# A nanobody against the strand face of a DUF4115 domain

A phenylalanine lies at the centre of the site, on a β-strand with a tryptophan-bearing strand alongside. The target is a DUF4115 domain-containing protein from an unclassified Synechococcus, and the binder is a nanobody. Every structure and binding effect described here was computed, and none was measured.

Target: MFPTLDQWTRIQGVFPDVLEAHTEGTRRKPVRLDIRVVERPSWLRVIADGKTVFEATLQPGAELNWEAERSIVLRTGNAGGVLVTFNDRHLGVMGRFGEVKELMFEPGLDIQSFQSLQ

Starting nanobody: QVQLVESGGGLVQPGGSLRLSCVASGFTFSDYSFNWFRQAPGKEREFVAGVTWDGRSTYYADSVKGRFTVSRDDAKNTVYLQMNSLKPEDTGVYYCKRIADDIGDNLWGQGTQVTVSS

Folding the sequences together gives this model.
Amino acid sequence: MFPTLDQWTRIQGVFPDVLEAHTEGTRRKPVRLDIRVVERPSWLRVIADGKTVFEATLQPGAELNWEAERSIVLRTGNAGGVLVTFNDRHLGVMGRFGEVKELMFEPGLDIQSFQSLQ
Amino acid sequence: QVQLVESGGGLVQPGGSLRLSCVASGFTFSDYSFNWFRQAPGKEREFVAGVTWDGRSTYYADSVKGRFTVSRDDAKNTVYLQMNSLKPEDTGVYYCKRIADDIGDNLWGQGTQVTVSS
């Protein structure tokens, strides 16, 4: 379940600290995603800024992170087994166990609005 | 002929170092991100490290952060994995994978054996 255009427009203004430019090596990107796979193996595909950077099945206990300037699209074959942290905020699992789900993470995502749509 | 060929594996003592190479041929190297995976005997293949198509971002499994460095040299169509402070738990066959945008477009190398033993 993805944020709609209205939700995207509404949440863009709540994260002013994701808009910065810094010198090399100190800049953090505005889209930061951490995941942890729990309980069962879970297939994931990650698209960062429109290009696929990861596709594989991960075993329980795996922890990975990615960052992007504009967006990360995360797709899984087991949404209940994928714990998500977005921009240092814990969102919980992506969905139900065994559910195929794809989510887009962009700057300004409102975590409370996102969680109420679960 | 589209292929990936890994090399540089071997037997090494704990605390030692190895550099793996993955030489790509038969396609436009700069269009793709690449990941390293490994597989220990009796275990499933697990993600180790990845580098994006543009070389600007790298990603690591938690178990190898600070010890392993992935890189690419587009002039040589080669992806590297520098492995330092090796542990017996790093033992396994290391595979290079090209990450394509089309689901199911999987290209793996044949793998190179790394054995860390005292």

Numbering runs sequentially along each chain, not by an antibody scheme. All edits were in the nanobody, and each mutant was compared with its parent, the best design up to that point.

At the start, the nanobody's framework Phe47 lay against target Phe54 and Leu64. Its CDR3 covered target Thr52 to Phe54 with Ile99 and hydrogen-bonded to target Thr52 through Asp101.

## CDR2 and CDR3 along the strands

Gly55→Glu + Asn106→Asp ranked far worse. Neither position, in CDR2 and CDR3 respectively, had held a steady target contact, and the mutant could not be placed reliably. Added negative charge or the loss of a flexible glycine might be responsible, but the contacts offered no explanation.

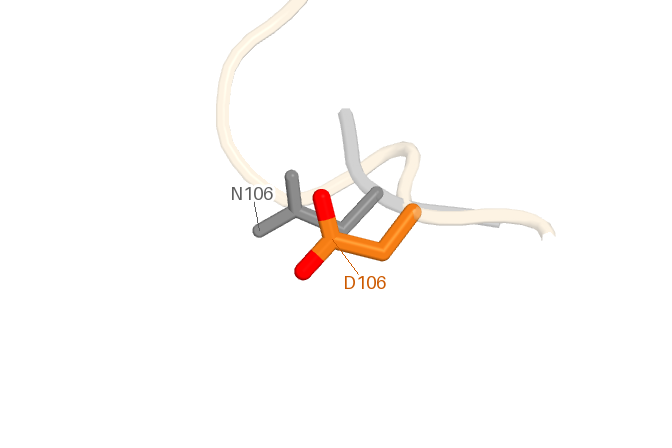
Asn106→Asp, with no target residue near enough to draw; close-ups show old side chains in gray, new ones in orange and target residues in blue. Each close-up shows one of several predicted models, with close polar atoms joined by dashes; the text goes by what most predictions agree on, which may be fewer bonds.

For Tyr59→Phe + Ile103→Pro, predicted affinity was higher. In CDR2, Tyr59 had rested on target Asn65 and Trp66, whereas Phe59 met Val53, Phe54 and Trp66. Dropping the hydroxyl plausibly suited this hydrophobic patch. In CDR3, Pro103 only grazed target Arg45, which isoleucine had leaned on, and nanobody Asn35 gained a hydrogen bond to the target's Val53 backbone. Both edits were carried forward, their contributions unseparated.

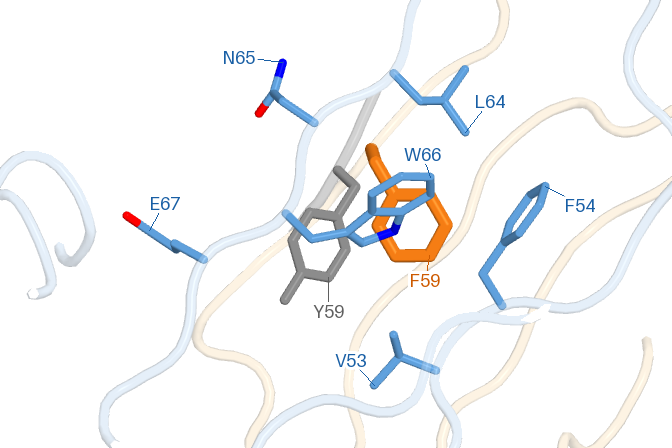
Tyr59→Phe beside target Val53, Phe54, Asn65 and Trp66.

Phe59→Met + Asp101→Leu had a strongly negative predicted effect. The ring on the hydrophobic patch and the hydrogen bonds to target Thr52 were both gone, and the nanobody adopted a different pose. Met59 now met target Pro107, while Leu101 touched target Leu109 and formed a backbone hydrogen bond with Met104. The substitutions may have removed anchors for the original site.

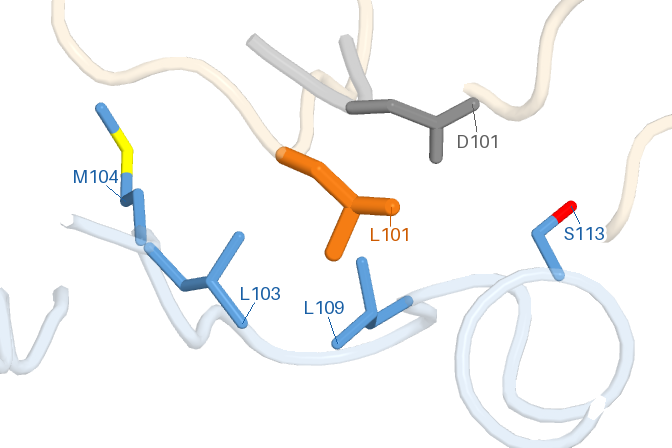
Asp101→Leu near target Leu103, Met104, Leu109 and Ser113, with the old binder laid onto the new pose.

Ser57→Gly + Ile99→Val was expected to hurt greatly. CDR2 lost Ser57's faint contact with target Lys29 and Glu67. Yet Val99 kept isoleucine's contacts with target Thr52 and Val53 and added Phe54, while nanobody Lys97 gained a salt bridge to target Glu55. These contacts did not account for the drop.

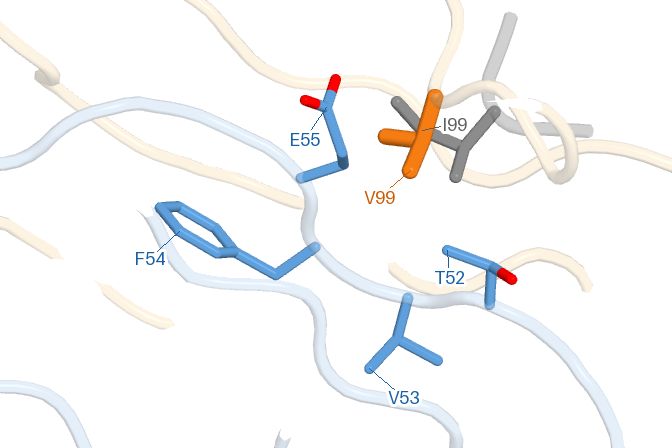
Ile99→Val beside target Thr52, Val53, Phe54 and Glu55.

Predicted affinity was much lower with Ile99→Tyr + Asn106→Asp, and no dependable pose emerged. Tyrosine may have been too large for isoleucine's place against target Thr52 and Val53. However, Asp106, at a position without steady contacts, had also been in the first mutant and could have contributed.

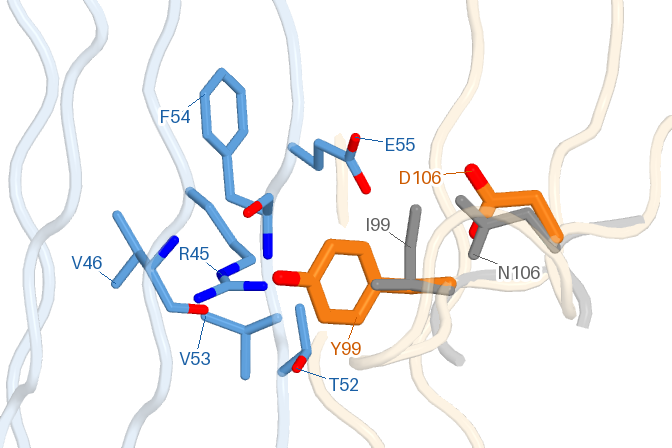
Ile99→Tyr + Asn106→Asp laid onto the parent's pose, near target Arg45 and Thr52 to Glu55.

## CDR1 and the aromatic patch

Ser33→Pro + Phe59→Asn ranked far worse, leaving the binding mode uncertain. Ser33 in CDR1 had brushed target Thr52 and Val53, and proline could have distorted that loop. A small polar amide also seemed a poor substitute for the ring against target Val53, Phe54 and Trp66.

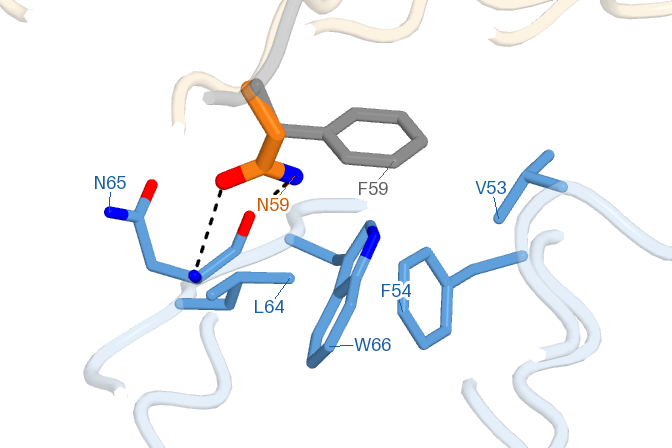
Phe59→Asn near target Val53, Phe54, Leu64 and Trp66.

The predicted effect of Asn35→Phe + Ser57→Met was positive. In CDR1, position 35 traded its hydrogen bond to the target's Val53 backbone for contact with Phe54 and Ala56. Met57 reached target Val53 and Trp66, where serine had only skimmed Lys29 and Glu67. Together they probably buried more nonpolar surface.

Nearby, nanobody Phe59 picked up target Leu64 as Phe47 shifted from Leu64 to Ala56. Nanobody Trp53 lost contact with target Val53, and nanobody Asp62 no longer sat near the like-charged target Glu63. This mutant became the parent.

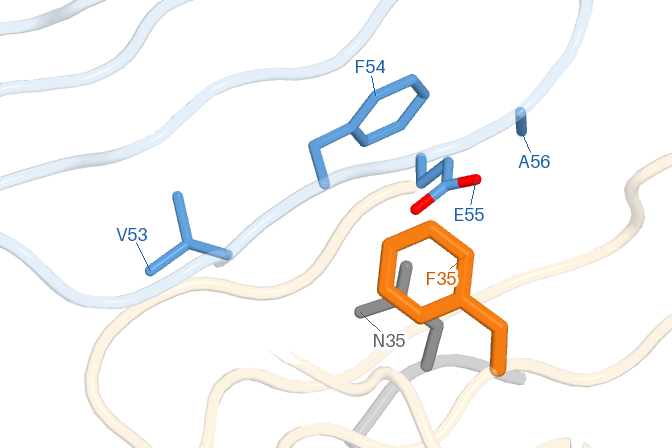
Asn35→Phe beside target Val53, Phe54, Glu55 and Ala56.

With Ser33→Phe + Asp101→Leu, predicted affinity fell sharply and the complex could not be modelled with confidence. In this parent, Ser33 and Asp101 both hydrogen-bonded to the backbone of target Thr52. Asp101 also bonded to its side chain and formed a salt bridge with target Lys51. Neither nonpolar side chain could supply those interactions, which may explain the loss.

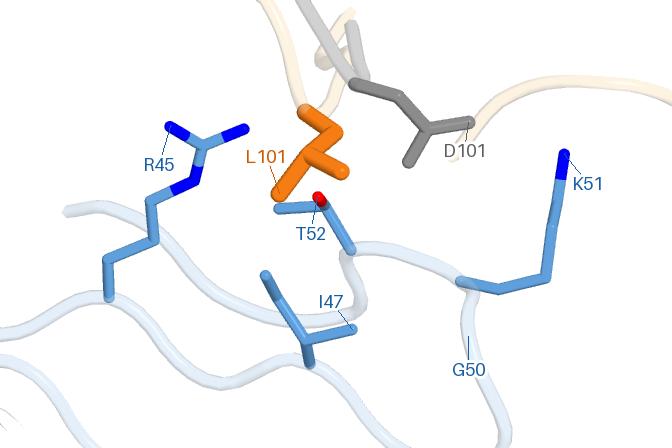
Asp101→Leu laid onto the parent's pose, near target Arg45, Gly50, Lys51 and Thr52.

Arg56→Asn + Phe59→Trp was expected to hurt badly. No convincing pose was found, although the edit at 56 removed a CDR2 positive charge near target Lys29. The larger indole may not have fitted phenylalanine's place among target Phe54, Leu64 and Trp66.

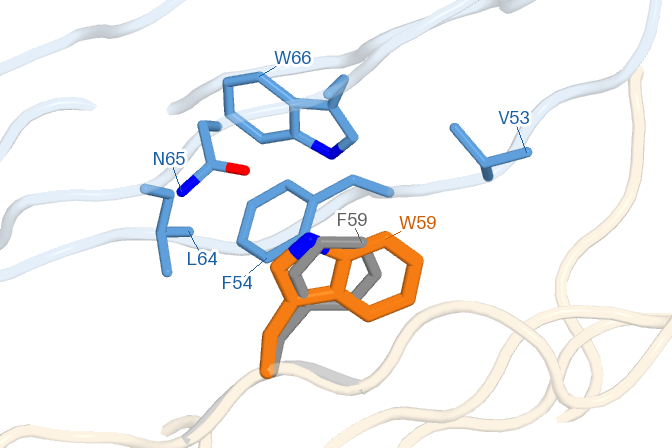
Phe59→Trp laid onto the parent's pose, near target Phe54, Leu64 and Trp66.

Arg56→Gly + Phe59→Tyr ranked worse. Gly56 shed the charge near target Lys29 and made no steady contact. Tyr59 kept the ring's contacts and added a hydrogen bond to target Trp66, but nanobody Met57 lost its hold on target Val53 and Trp66. Either the hydroxyl or a looser loop could have displaced it.

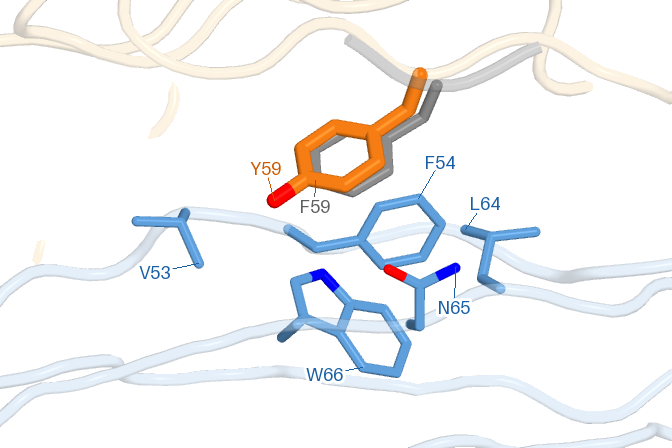
Phe59→Tyr beside target Phe54, Leu64 and Trp66.

The predicted effect of Thr52→Tyr + Phe59→Ile was strongly negative, with no reliable placement. The nanobody's Thr52, in CDR2, had sat against target Val53, where tyrosine may have been crowded. Branched isoleucine might also have covered target Phe54, Leu64 and Trp66 less well than a flat ring.

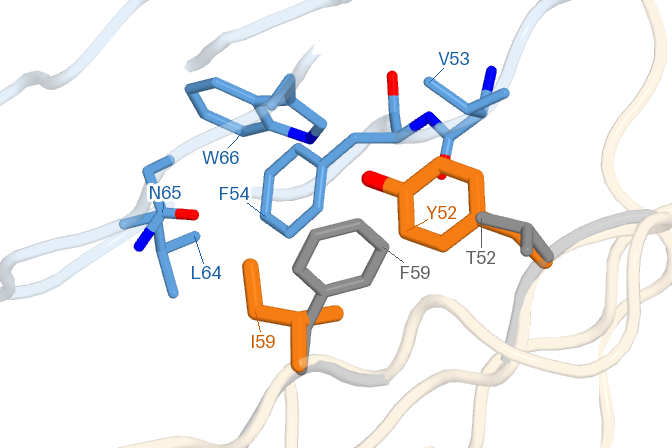
Thr52→Tyr + Phe59→Ile laid onto the parent's pose, near target Val53, Phe54, Leu64 and Trp66.

## The strand edge and the CDR2 rim

Phe35→Asn + Asp101→Pro gave much lower predicted affinity and an unresolved pose. It removed both the ring against target Phe54 and Ala56 and the carboxylate that engaged target Lys51 and Thr52. Earlier parents had held a pose with Asn35, which cast more suspicion on the proline.

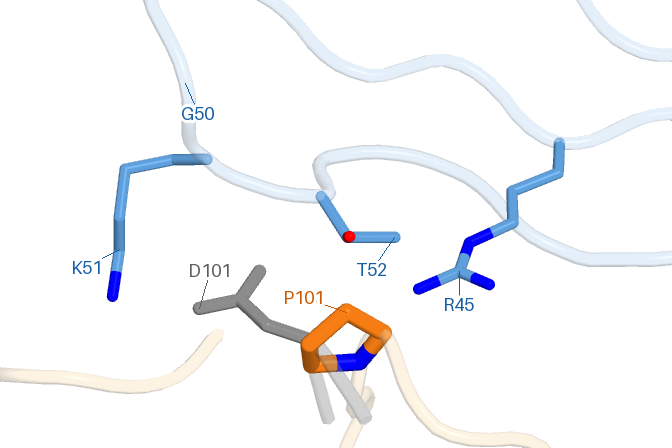
Asp101→Pro laid onto the parent's pose, near target Arg45, Gly50, Lys51 and Thr52.

Phe34→Met + Arg56→Ser was expected to help. Position 34, in CDR1, made no steady target contact before or after, so any effect there was presumably indirect. Ser56 made none either, but it removed the likely repulsion from target Lys29. Asparagine and glycine had done so too, and their partner edits at 59 may have masked a benefit. Both edits were kept.

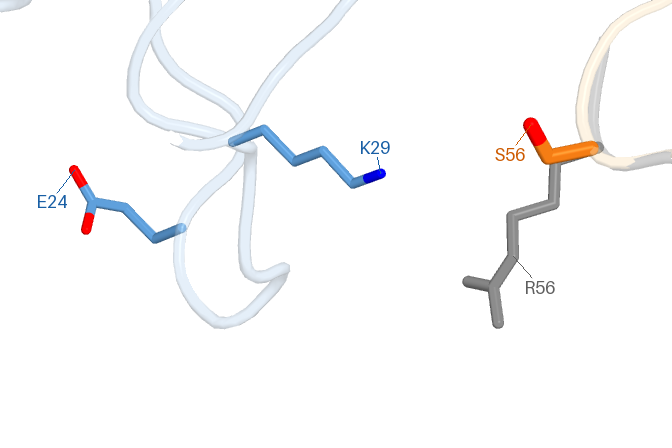
Arg56→Ser near target Glu24 and Lys29.

Ser33→Tyr + Asp101→Tyr ranked far worse, and the nanobody had no trustworthy position on the target. Two bulky rings replaced the small groups that had hydrogen-bonded to target Thr52, and the carboxylate facing target Lys51 was gone. Tyrosine can form hydrogen bonds, but its hydroxyl probably lay too far out to reproduce these.

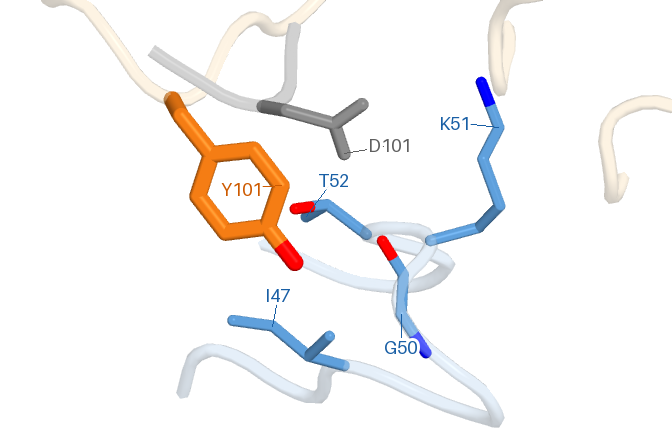
Asp101→Tyr laid onto the parent's pose, near target Ile47, Gly50, Lys51 and Thr52.

Thr52→Ser + Asp101→Asn left predicted affinity about the same. Nanobody Ser52 still touched target Val53. Asn101 lost the salt bridge to target Lys51, but kept the hydrogen bonds to target Thr52 and added one to the Gly50 backbone. This suggested that hydrogen bonding mattered more than charge here. The parent was retained.

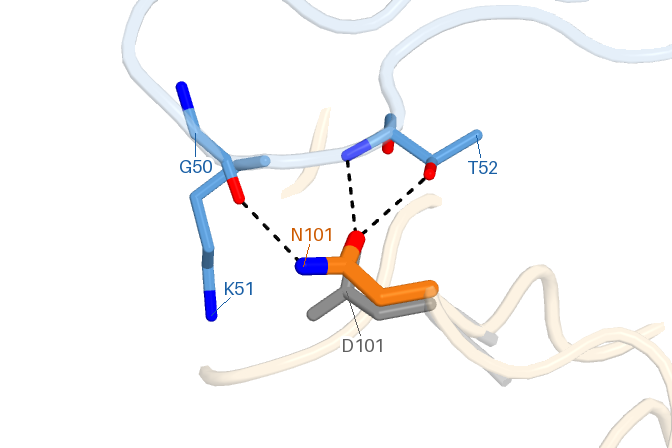
Asp101→Asn beside target Gly50, Lys51 and Thr52.

For Phe59→Tyr + Pro103→Gly, predicted affinity was lower. Glycine, like proline, only grazed target Arg45, though it may have loosened CDR3. Tyr59 again kept the ring's contacts and hydrogen-bonded to target Trp66, and nanobody Met57 again lost contact with Trp66. Seeing this with a different partner edit suggested that the hydroxyl interfered with the methionine.

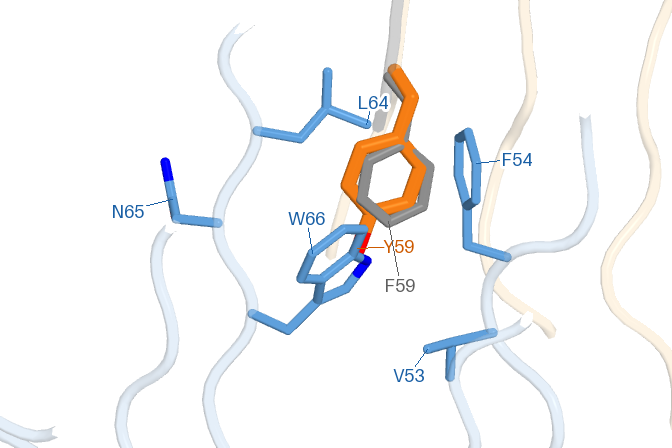
Phe59→Tyr near target Val53, Phe54, Leu64 and Trp66.

## What this target wants

The best design carried Phe34→Met + Asn35→Phe + Arg56→Ser + Ser57→Met + Tyr59→Phe + Ile103→Pro. It ranked far better than the start and had a confidently predicted interface.

Final nanobody: QVQLVESGGGLVQPGGSLRLSCVASGFTFSDYSMFWFRQAPGKEREFVAGVTWDGSMTFYADSVKGRFTVSRDDAKNTVYLQMNSLKPEDTGVYYCKRIADDPGDNLWGQGTQVTVSS

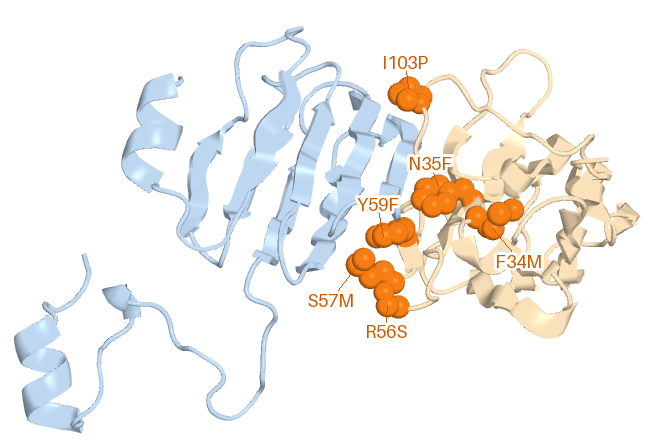
The whole final complex, with the target pale blue, the binder pale orange and side chains that differ from the start as orange spheres.

Because edits came in pairs, the preferences at individual positions remain inferences. The predictions favored hydrophobic cover over target Phe54, Ala56, Leu58, Leu64 and Trp66, supplied by nanobody Phe35, Phe37, Phe47, Met57 and Phe59. At 59 they favored phenylalanine, with tyrosine ranking worse and methionine, asparagine, tryptophan and isoleucine appearing only in far worse mutants.

At target Lys51 and Thr52, they favored compact hydrogen-bonding side chains: nanobody Ser33, and aspartate or asparagine at 101. Nanobody Trp53 and the Asp31 backbone also held target Lys51, while Ile99 covered target Thr52. A small residue at nanobody 52 suited target Val53, and neutral serine at 56 was favored near target Lys29.

The predictions argued for avoiding bulky residues or proline at nanobody 33 and 101, tyrosine at 52, and either valine or tyrosine at 99. Less certainly, they disfavored added acidic residues at 55 and 106.